# A nanobody at the surface of a Vibrio DUF2141 protein

The starting design is a 116-residue nanobody whose CDR1 and CDR2 loops rest against a DUF2141 domain-containing protein from Vibrio. All structures and binding effects here come from computation, not measurement.

Target sequence: MFRQGALLLATTVLFACNESTPVSNATHTLTLEVATSQTKGDVYVELYQGETSIETRWLNPDALRQPVVFSDIKQGEYAIVVYQDLDGNHELTMSGPIPQEPIGYSNNPRLMGPPSFALVSFAVTKDSTQKITLLDYRS

Starting nanobody: QVQLVESGGGLVQPRGSLRLSCAASGFTDEITYYSWYRQAPGKEREMVSTIIVFLGVTNYSDSVKGRFTISRDNAKNTVYLHMNSLKPEDTAVYYCNAYSESESPWGQGTQVTVSS

The predicted pose of the binder on its target:
């Protein structure tokens, strides 16, 4: 009679010990939807992991009719910057600290000046979508 | 107490080089950009260069583009202006500005003199 109760208890403990999820190398899809009122100017997209740039793209404005997709994104903190290059110089045109071209950031923050990373950062823990609206900060 | 301290100015011969430093201390909010301005005698203060901290985007006035480089050491809250191929026209007091949400102070300036 002493041998049957110990085996059942050990089996139950083993199942409880296996509730932890593995540390995942899983990757996610990050989808970007950009809204702009401009019909011209190539679109620059920059993806940051932390404060490190990990991917850049130049897109025709017509490509914004489709979402921009980033594949194989590991869990972490990210930021996205998008601007529309109106003068065709393939640079973000500035007047002092003020962008002279339509620009947007992840989280669509209300800005009085250049943003901090903390203000524009977001976590990727699953497949997700960022919606970014380009604004004109000239005034 | 918020402070910006410029250093590294001096007298230099034409085509020489200098490195200016601007050390920031006492800010309670994150600094999101730095600028260098200069003012020559009898002229208005003019923008020389700007760096956006997180993005690393730099901007230069046309008069210095290709000769001056702005850079930043985030660990020290310090911005630099590397000035190469200096000309007599670059003679001015150089001022640092830093921006945070709550304040945008100026430094006291450092004199750069390029002899003829």
């Amino acid at each position: 009679m002493f041998r049957q109760g110990a085996l059942l208890l050990a089996t139950t403990v083993l199942f409880a010990c296996n509730e932890s999820t593995p540390v995942s190398n899983a990757t996610h899809t990050l989808t970007l939807e950009v809204a702009t009122s401009q019909t011209k100017g190539d679109v620059y997209v920059e993806l940051y992991q932390g404060e490190t740039s990990i991917e850049t793209r130049w897109l025709n404005p017509d490509a914004l009719r489709q979402p921009v997709v980033f594949s194989d994104i590991k869990q972490g903190e990210y930021a996205i910057v998008v601007y529309q290059d109106l003068d065709g110089n393939h640079e973000l045109t500035m007047s002092g600290p003020i962008p002279q071209e339509p620009i947007g950031y992840s989280n669509n923050p209300r800005l009085m000046g250049p943003p901090s990373f903390a203000l524009v950062s977001f976590a990727v823990t699953k497949d997700s979508t960022q919606k970014i609206t380009l604004l004109d900060y000239r005034s | 107490q918020v402070q910006l301290v410029e250093s590294g100015g001096g007298l230099v011969q034409p085509r020489g080089s200098l490195r200016l430093s601007c050390a920031a201390s006492g800010f309670t909010d994150e600094i999101t950009y730095y600028s260098w301005y200069r003012q020559a005698p009898g002229k208005e203060r003019e923008m020389v260069s700007t760096i956006i901290v997180f993005l690393g985007v730099t901007n230069y006035s046309d008069s210095v583009k290709g000769r001056f480089t702005i850079s930043r050491d985030n660990a020290k809250n310090t911005v630099y202006l590397h000035m190469n191929s200096l000309k007599p026209e670059d003679t001015a007091v150089y001022y640092c500005n830093a921006y945070s949400e709550s304040e945008s102070p100026w430094g006291q300036g450092t004199q750069v003199t390029v002899s003829s």

Residues are numbered sequentially along each chain, without an antibody numbering scheme. In CDR1, Glu30, Thr32 and Tyr33 lie around the target's Pro114–Ser116 loop. In CDR2, Phe54 and Leu55 reach the target's strands near Tyr48 and Val81, while Ile52 and Val57 meet its Leu92–Pro97 loop. Every mutation is in the nanobody, and each mutant is built from, and compared with, the best design so far.

## CDR2 and the target's strands

Q: What does F54L do in CDR2?

A: The mutant is expected to be a stronger binder, and F54L is kept. Phe54 touches target Tyr48, Glu51, Ala79, Ser116, Phe117 and Val120. Leu54 instead meets target Val81 and Tyr105, and takes over Leu55's backbone hydrogen bond to target Tyr48. The binder's Glu30 and Asn59 also gain hydrogen bonds. A smaller, aliphatic side chain may let the loop settle better.

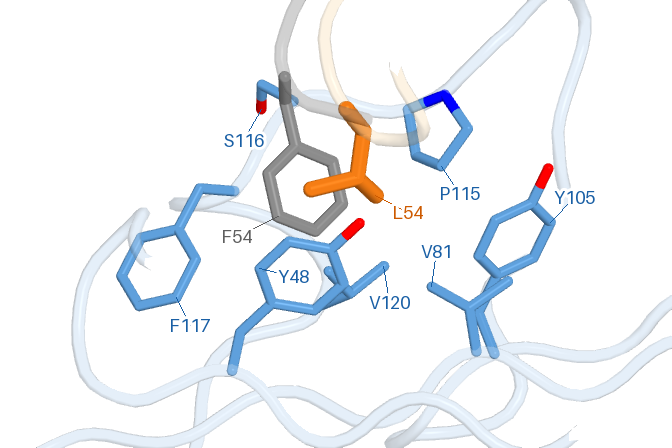
F54L near target Tyr48, Val81, Tyr105 and Phe117, with the old side chain gray, the new one orange and target residues blue. Throughout, dashed lines are the polar contacts of just the one model drawn; the text counts only contacts that most of the models share.

Q: What follows from L54M with N59D, both in CDR2?

A: This pair is expected to give a stronger binder, and both mutations are carried forward. Flexible Met54 spreads across target Tyr48, Val81, Tyr105, Pro115, Phe117 and Val120, while Leu55 regains its backbone bond. Asp59 retains asparagine's hydrogen bond to the backbone of target Gly96. Fuller hydrophobic packing could help, but neither mutation can be credited alone.

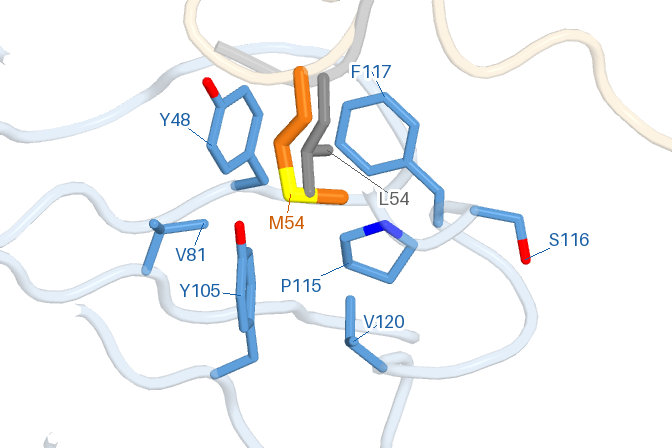
L54M among target Tyr48, Val81, Tyr105, Pro115, Phe117 and Val120.

Q: How does M54L fare alongside Y99G in CDR3?

A: A much weaker binder is expected. Leu54 packs against only Tyr105 and Phe117 of the target patch, and again takes the backbone bond from Leu55. Tyr99 merely grazes target Met112 and Gly113, but glycine loses even that and may loosen CDR3. Either mutation could contribute.

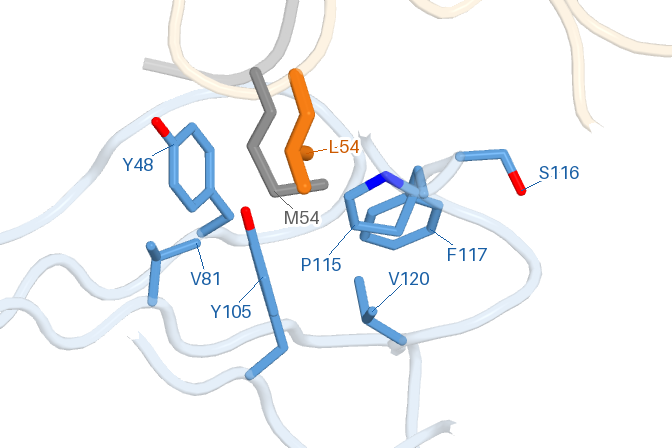
M54L near target Tyr105 and Phe117.

## CDR1 and the flanks of CDR2

Q: Does D29E in CDR1 make a difference?

A: The mutant is expected to bind about as well, and Asp29 stays. Neither acidic side chain has a lasting contact with the target, so the extra length probably just extends into solvent.

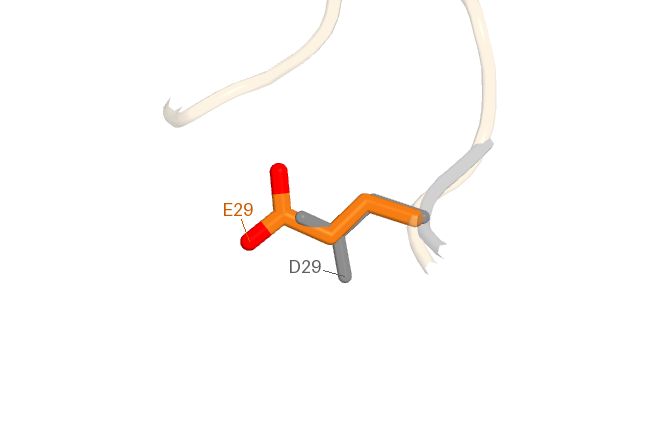
D29E, with no target residue close enough to draw.

Q: What happens with V57I in CDR2?

A: It is expected to be a far weaker binder. Val57 touches target Leu92 and Met94, whereas Ile57 keeps only Leu92. Nearby, Met54 loses target Tyr105 and Leu55 loses its backbone bond. One extra methylene may be enough to displace the loop.

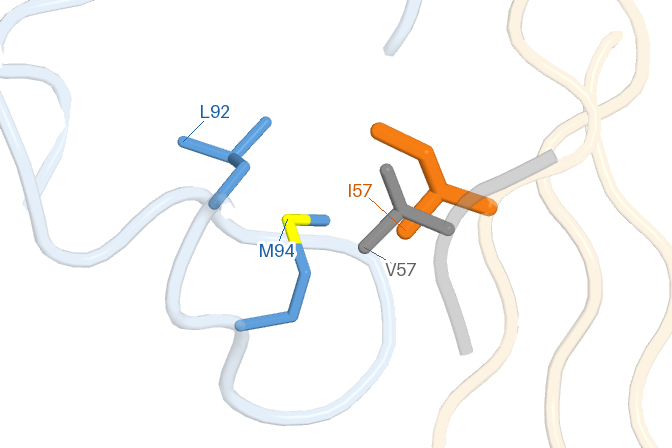
V57I beside target Leu92 and Met94.

Q: And L55Y, two residues away?

A: This mutant is expected to be a much weaker binder. Leu55 lies against target Glu46 and Val81. Tyr55 keeps Val81, reaches target Leu92 and hydrogen-bonds to target Tyr105, but gives up Glu46 and the backbone bond to target Tyr48. Glu30 also loses its bond to target Ala118. The bulky ring seems to gain its contacts by disturbing others.

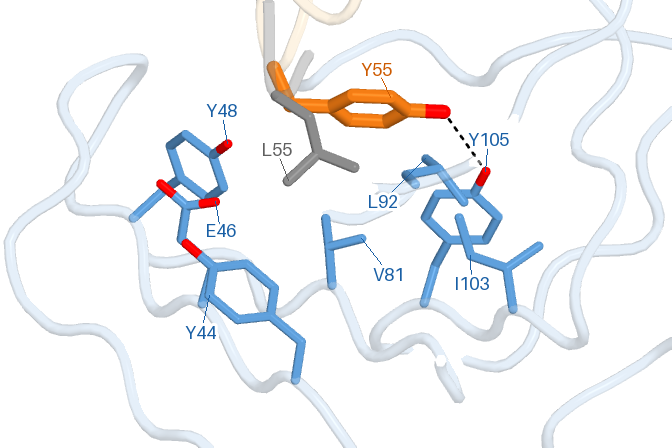
L55Y near target Glu46, Tyr48, Val81, Leu92 and Tyr105.

Q: What about T50S in CDR2 with Y99L in CDR3?

A: Together they are expected to make a far weaker binder. Thr50 rests on target Gly96 and Pro97, but serine, lacking the methyl group, holds no steady contact. Leu99 only brushes target Pro114, and hydrogen bonds from Glu30 and Leu55 disappear. The two mutations' effects cannot be separated here.

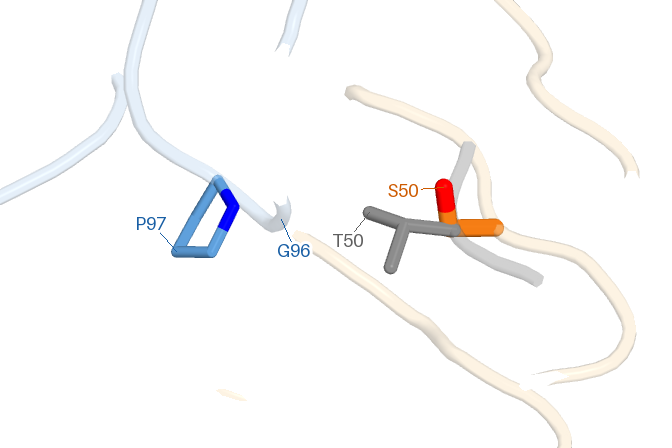
T50S beside target Gly96 and Pro97.

Q: What comes of combining M54V and D59Y in CDR2?

A: Predicted binding is essentially unchanged, and neither mutation is kept. Val54 reaches only target Phe117. Tyr59 loses aspartate's hydrogen bond but lies along target Met94, Ser95 and Gly96, while framework Met47 gains contact with the same loop. Gains there may offset losses at position 54.

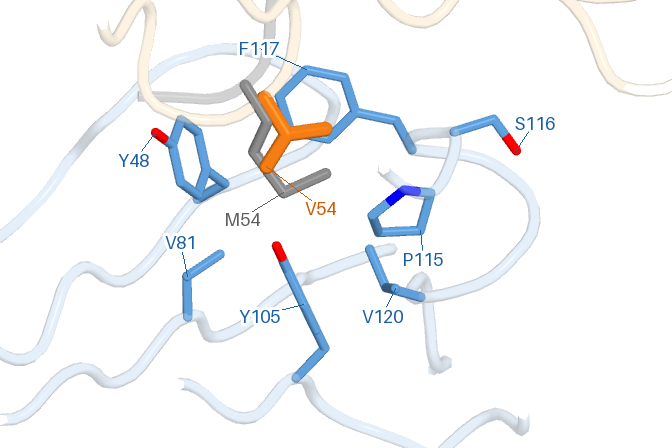
M54V near target Phe117 and the surrounding patch.

Q: How does T58H in CDR2 compare?

A: It is expected to be a weaker binder. Thr58 hardly touches target Met94, and His58 makes no steady contact. So small a difference in contacts does not explain the result.

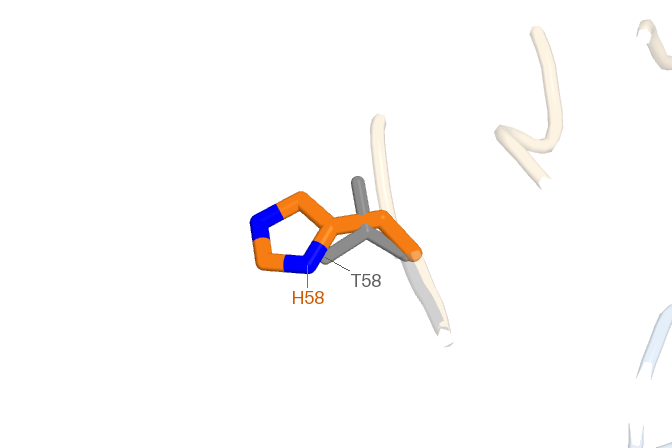
T58H, with no target residue near enough to show.

## Around the target's prolines and hydrophobic patch

Q: What if T32S in CDR1 accompanies T50S?

A: The expectation is a weaker binder. Ser32 preserves threonine's hydrogen bond to the backbone of target Pro114 but stops packing against Pro114 and Pro115. Ser50 loses target Pro97 and only skims Gly96, and Leu55's backbone bond goes too. The threonine methyl groups probably suit these nonpolar rings, though their separate shares are unknown.

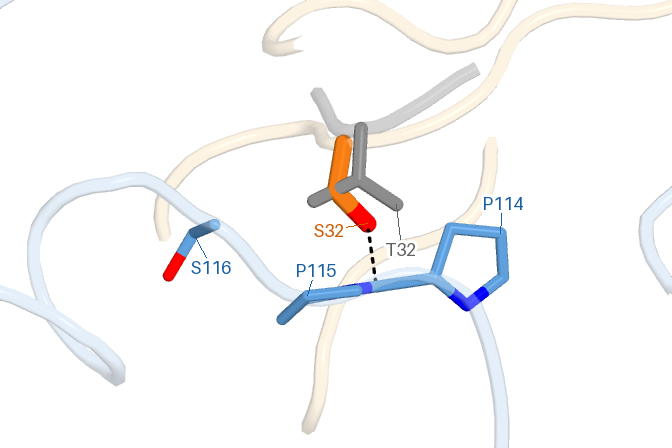
T32S against target Pro114, Pro115 and Ser116.

Q: What is the effect of M54I alone?

A: The mutant is expected to be a comparable binder, so Met54 remains. Ile54 keeps target Val81, Pro115 and Phe117 while losing Tyr48, Tyr105 and Val120. The patch apparently accepts more than one aliphatic shape, and broader contact need not mean stronger predicted binding.

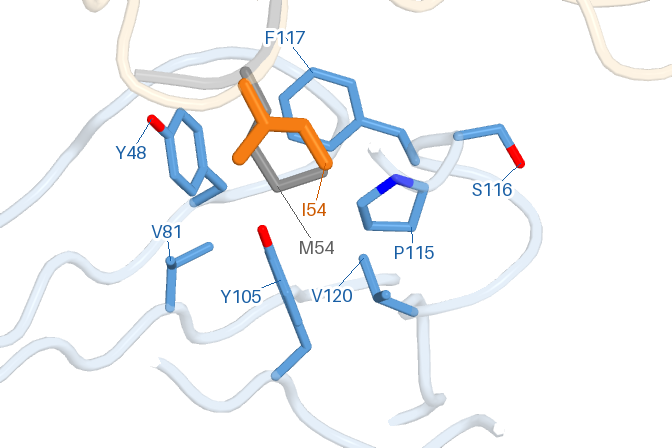
M54I near target Val81, Pro115 and Phe117.

Q: How does the interface respond to I52K in CDR2?

A: A far weaker binder is expected. Ile52 nestles among target Met94, Pro97 and Pro114, whereas the lysine mutant cannot be placed reliably on the target. Burying a charge among these nonpolar residues is a likely cost.

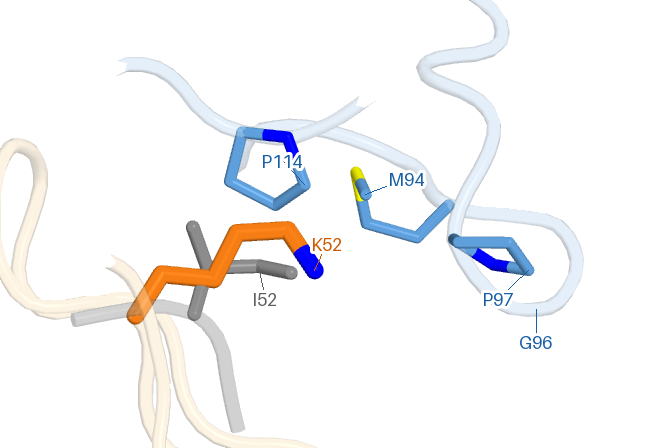
I52K among target Met94, Gly96, Pro97 and Pro114.

Q: What does L55R do near target Glu46?

A: It is expected to be a much weaker binder, with no dependable bound arrangement. Arginine might in principle pair with that glutamate, but its long, charged side chain probably fits poorly where leucine packs against target Val81.

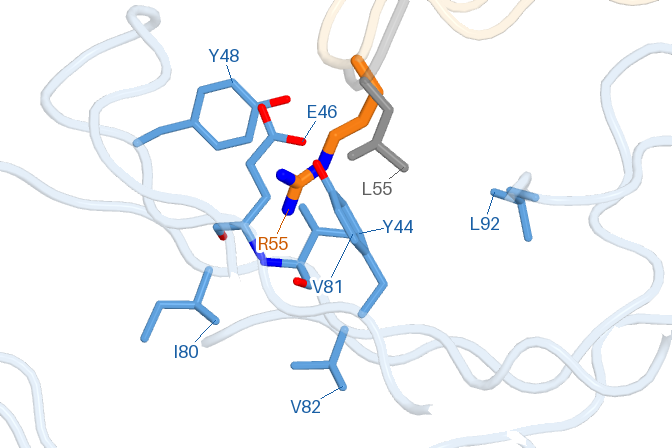
L55R, laid onto the earlier design's pose, near target Glu46, Tyr48 and Val81.

Q: What does reversing a CDR1 charge with E30K achieve?

A: The mutant is expected to be a weaker binder. Although Glu30 sits near the like-charged target Glu51, it packs on target Ser116 and hydrogen-bonds to the backbone of target Phe117 and Ala118. Lys30 loses those bonds and only grazes Glu51 and Ser116. Accepting backbone hydrogen bonds seems to matter more than relieving the repulsion.

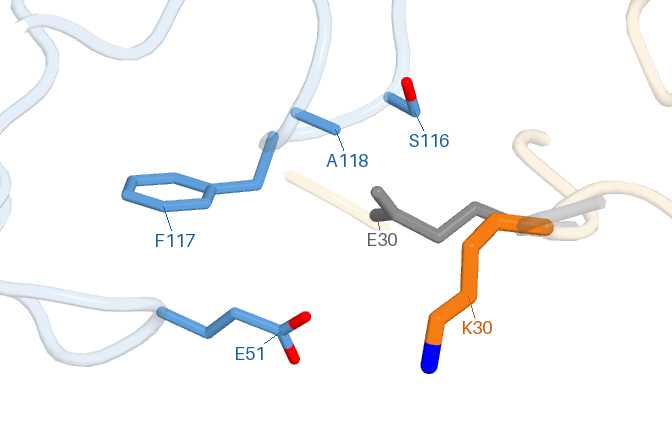
E30K near target Glu51, Ser116, Phe117 and Ala118.

## Along the target's Met94–Pro97 loop

Q: How does I52V fare?

A: It is expected to be a stronger binder and becomes the best design so far. Val52 gives up target Met94 but retains Pro97 and Pro114, while Asp59 gains packing on target Ser95 and Gly96. A slightly smaller hydrophobic residue may let CDR2 sit closer to this loop.

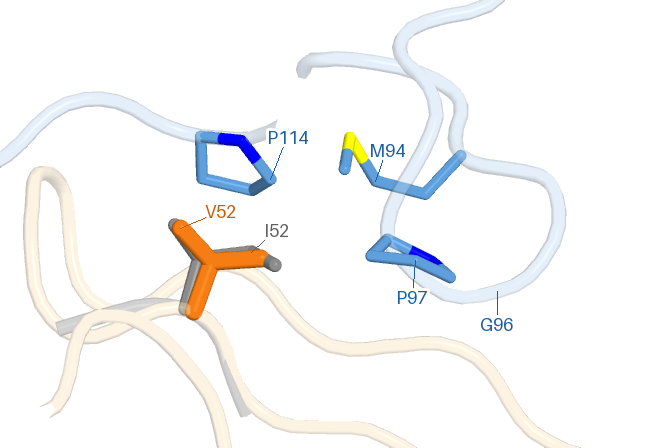
I52V beside target Met94, Gly96, Pro97 and Pro114.

Q: What happens with D59T?

A: This is expected to be a weaker binder. Thr59 keeps target Met94 but loses Ser95, Gly96 and the hydrogen bond, and Val52 slips off target Pro97. Threonine seems to offer neither aspartate's reach to the backbone nor tyrosine's broad surface.

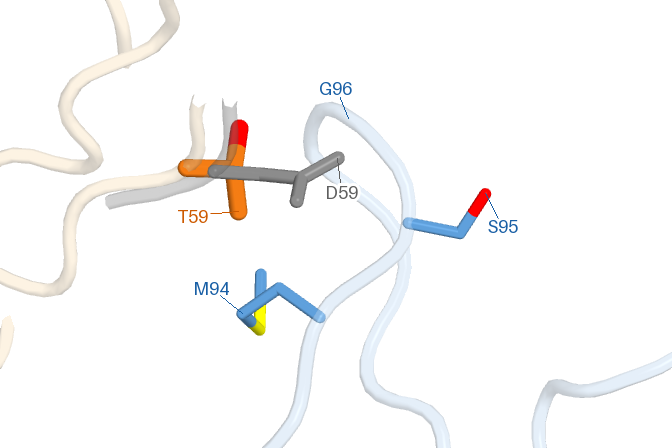
D59T beside target Met94, Ser95 and Gly96.

Q: What do T58M and D59L do together?

A: The pair is expected to yield a far weaker binder. Met58 lacks even threonine's faint contact, and Leu59, unable to hydrogen-bond through its side chain, only brushes target Gly96. Thr50 and Val52 both lose target Pro97. This side of CDR2 appears to pull away, though either mutation could be responsible.

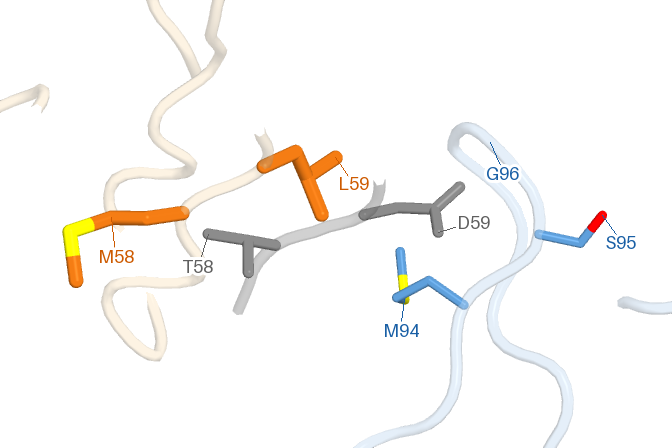
T58M and D59L near target Met94, Ser95 and Gly96.

## What the target favors

The best design overall carries I52V, F54M and N59D. It is expected to be a much stronger binder than the start, and its interface is predicted with confidence.

Final nanobody: QVQLVESGGGLVQPRGSLRLSCAASGFTDEITYYSWYRQAPGKEREMVSTIVVMLGVTDYSDSVKGRFTISRDNAKNTVYLHMNSLKPEDTAVYYCNAYSESESPWGQGTQVTVSS

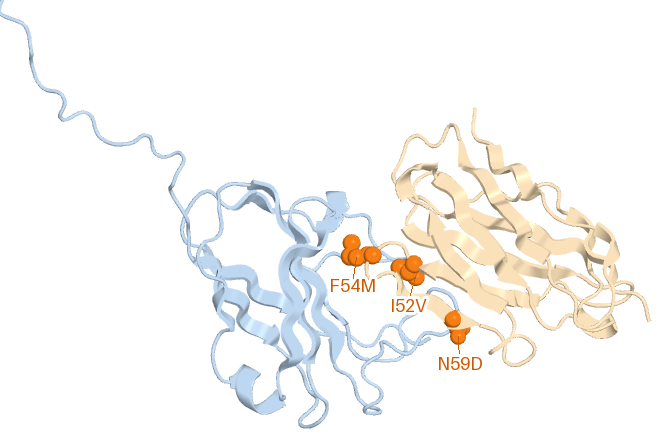
The final complex, with the target pale blue, the binder pale orange and side chains that differ from the start as orange spheres.

The predictions favor a closely fitted, aliphatic CDR2. Binder position 54 suits methionine or isoleucine against the target's Val81, Pro115 and Phe117. Leucine suits position 55, beside target Tyr48, and valine suits 52 and 57, along the target's Leu92–Pro97 loop. Threonines at 32 and 50 cover target prolines.

Around this core, they favor side chains that accept hydrogen bonds from the target's backbone: Glu30 at target Phe117 and Ala118, and Asp59 at target Gly96, although tyrosine at 59 is tolerated alongside Val54. They argue against positive charge at binder positions 30, 52 and 55, extra bulk at 55 and 57, threonine at 59, histidine at 58, and trimming both Thr32 and Thr50 to serine.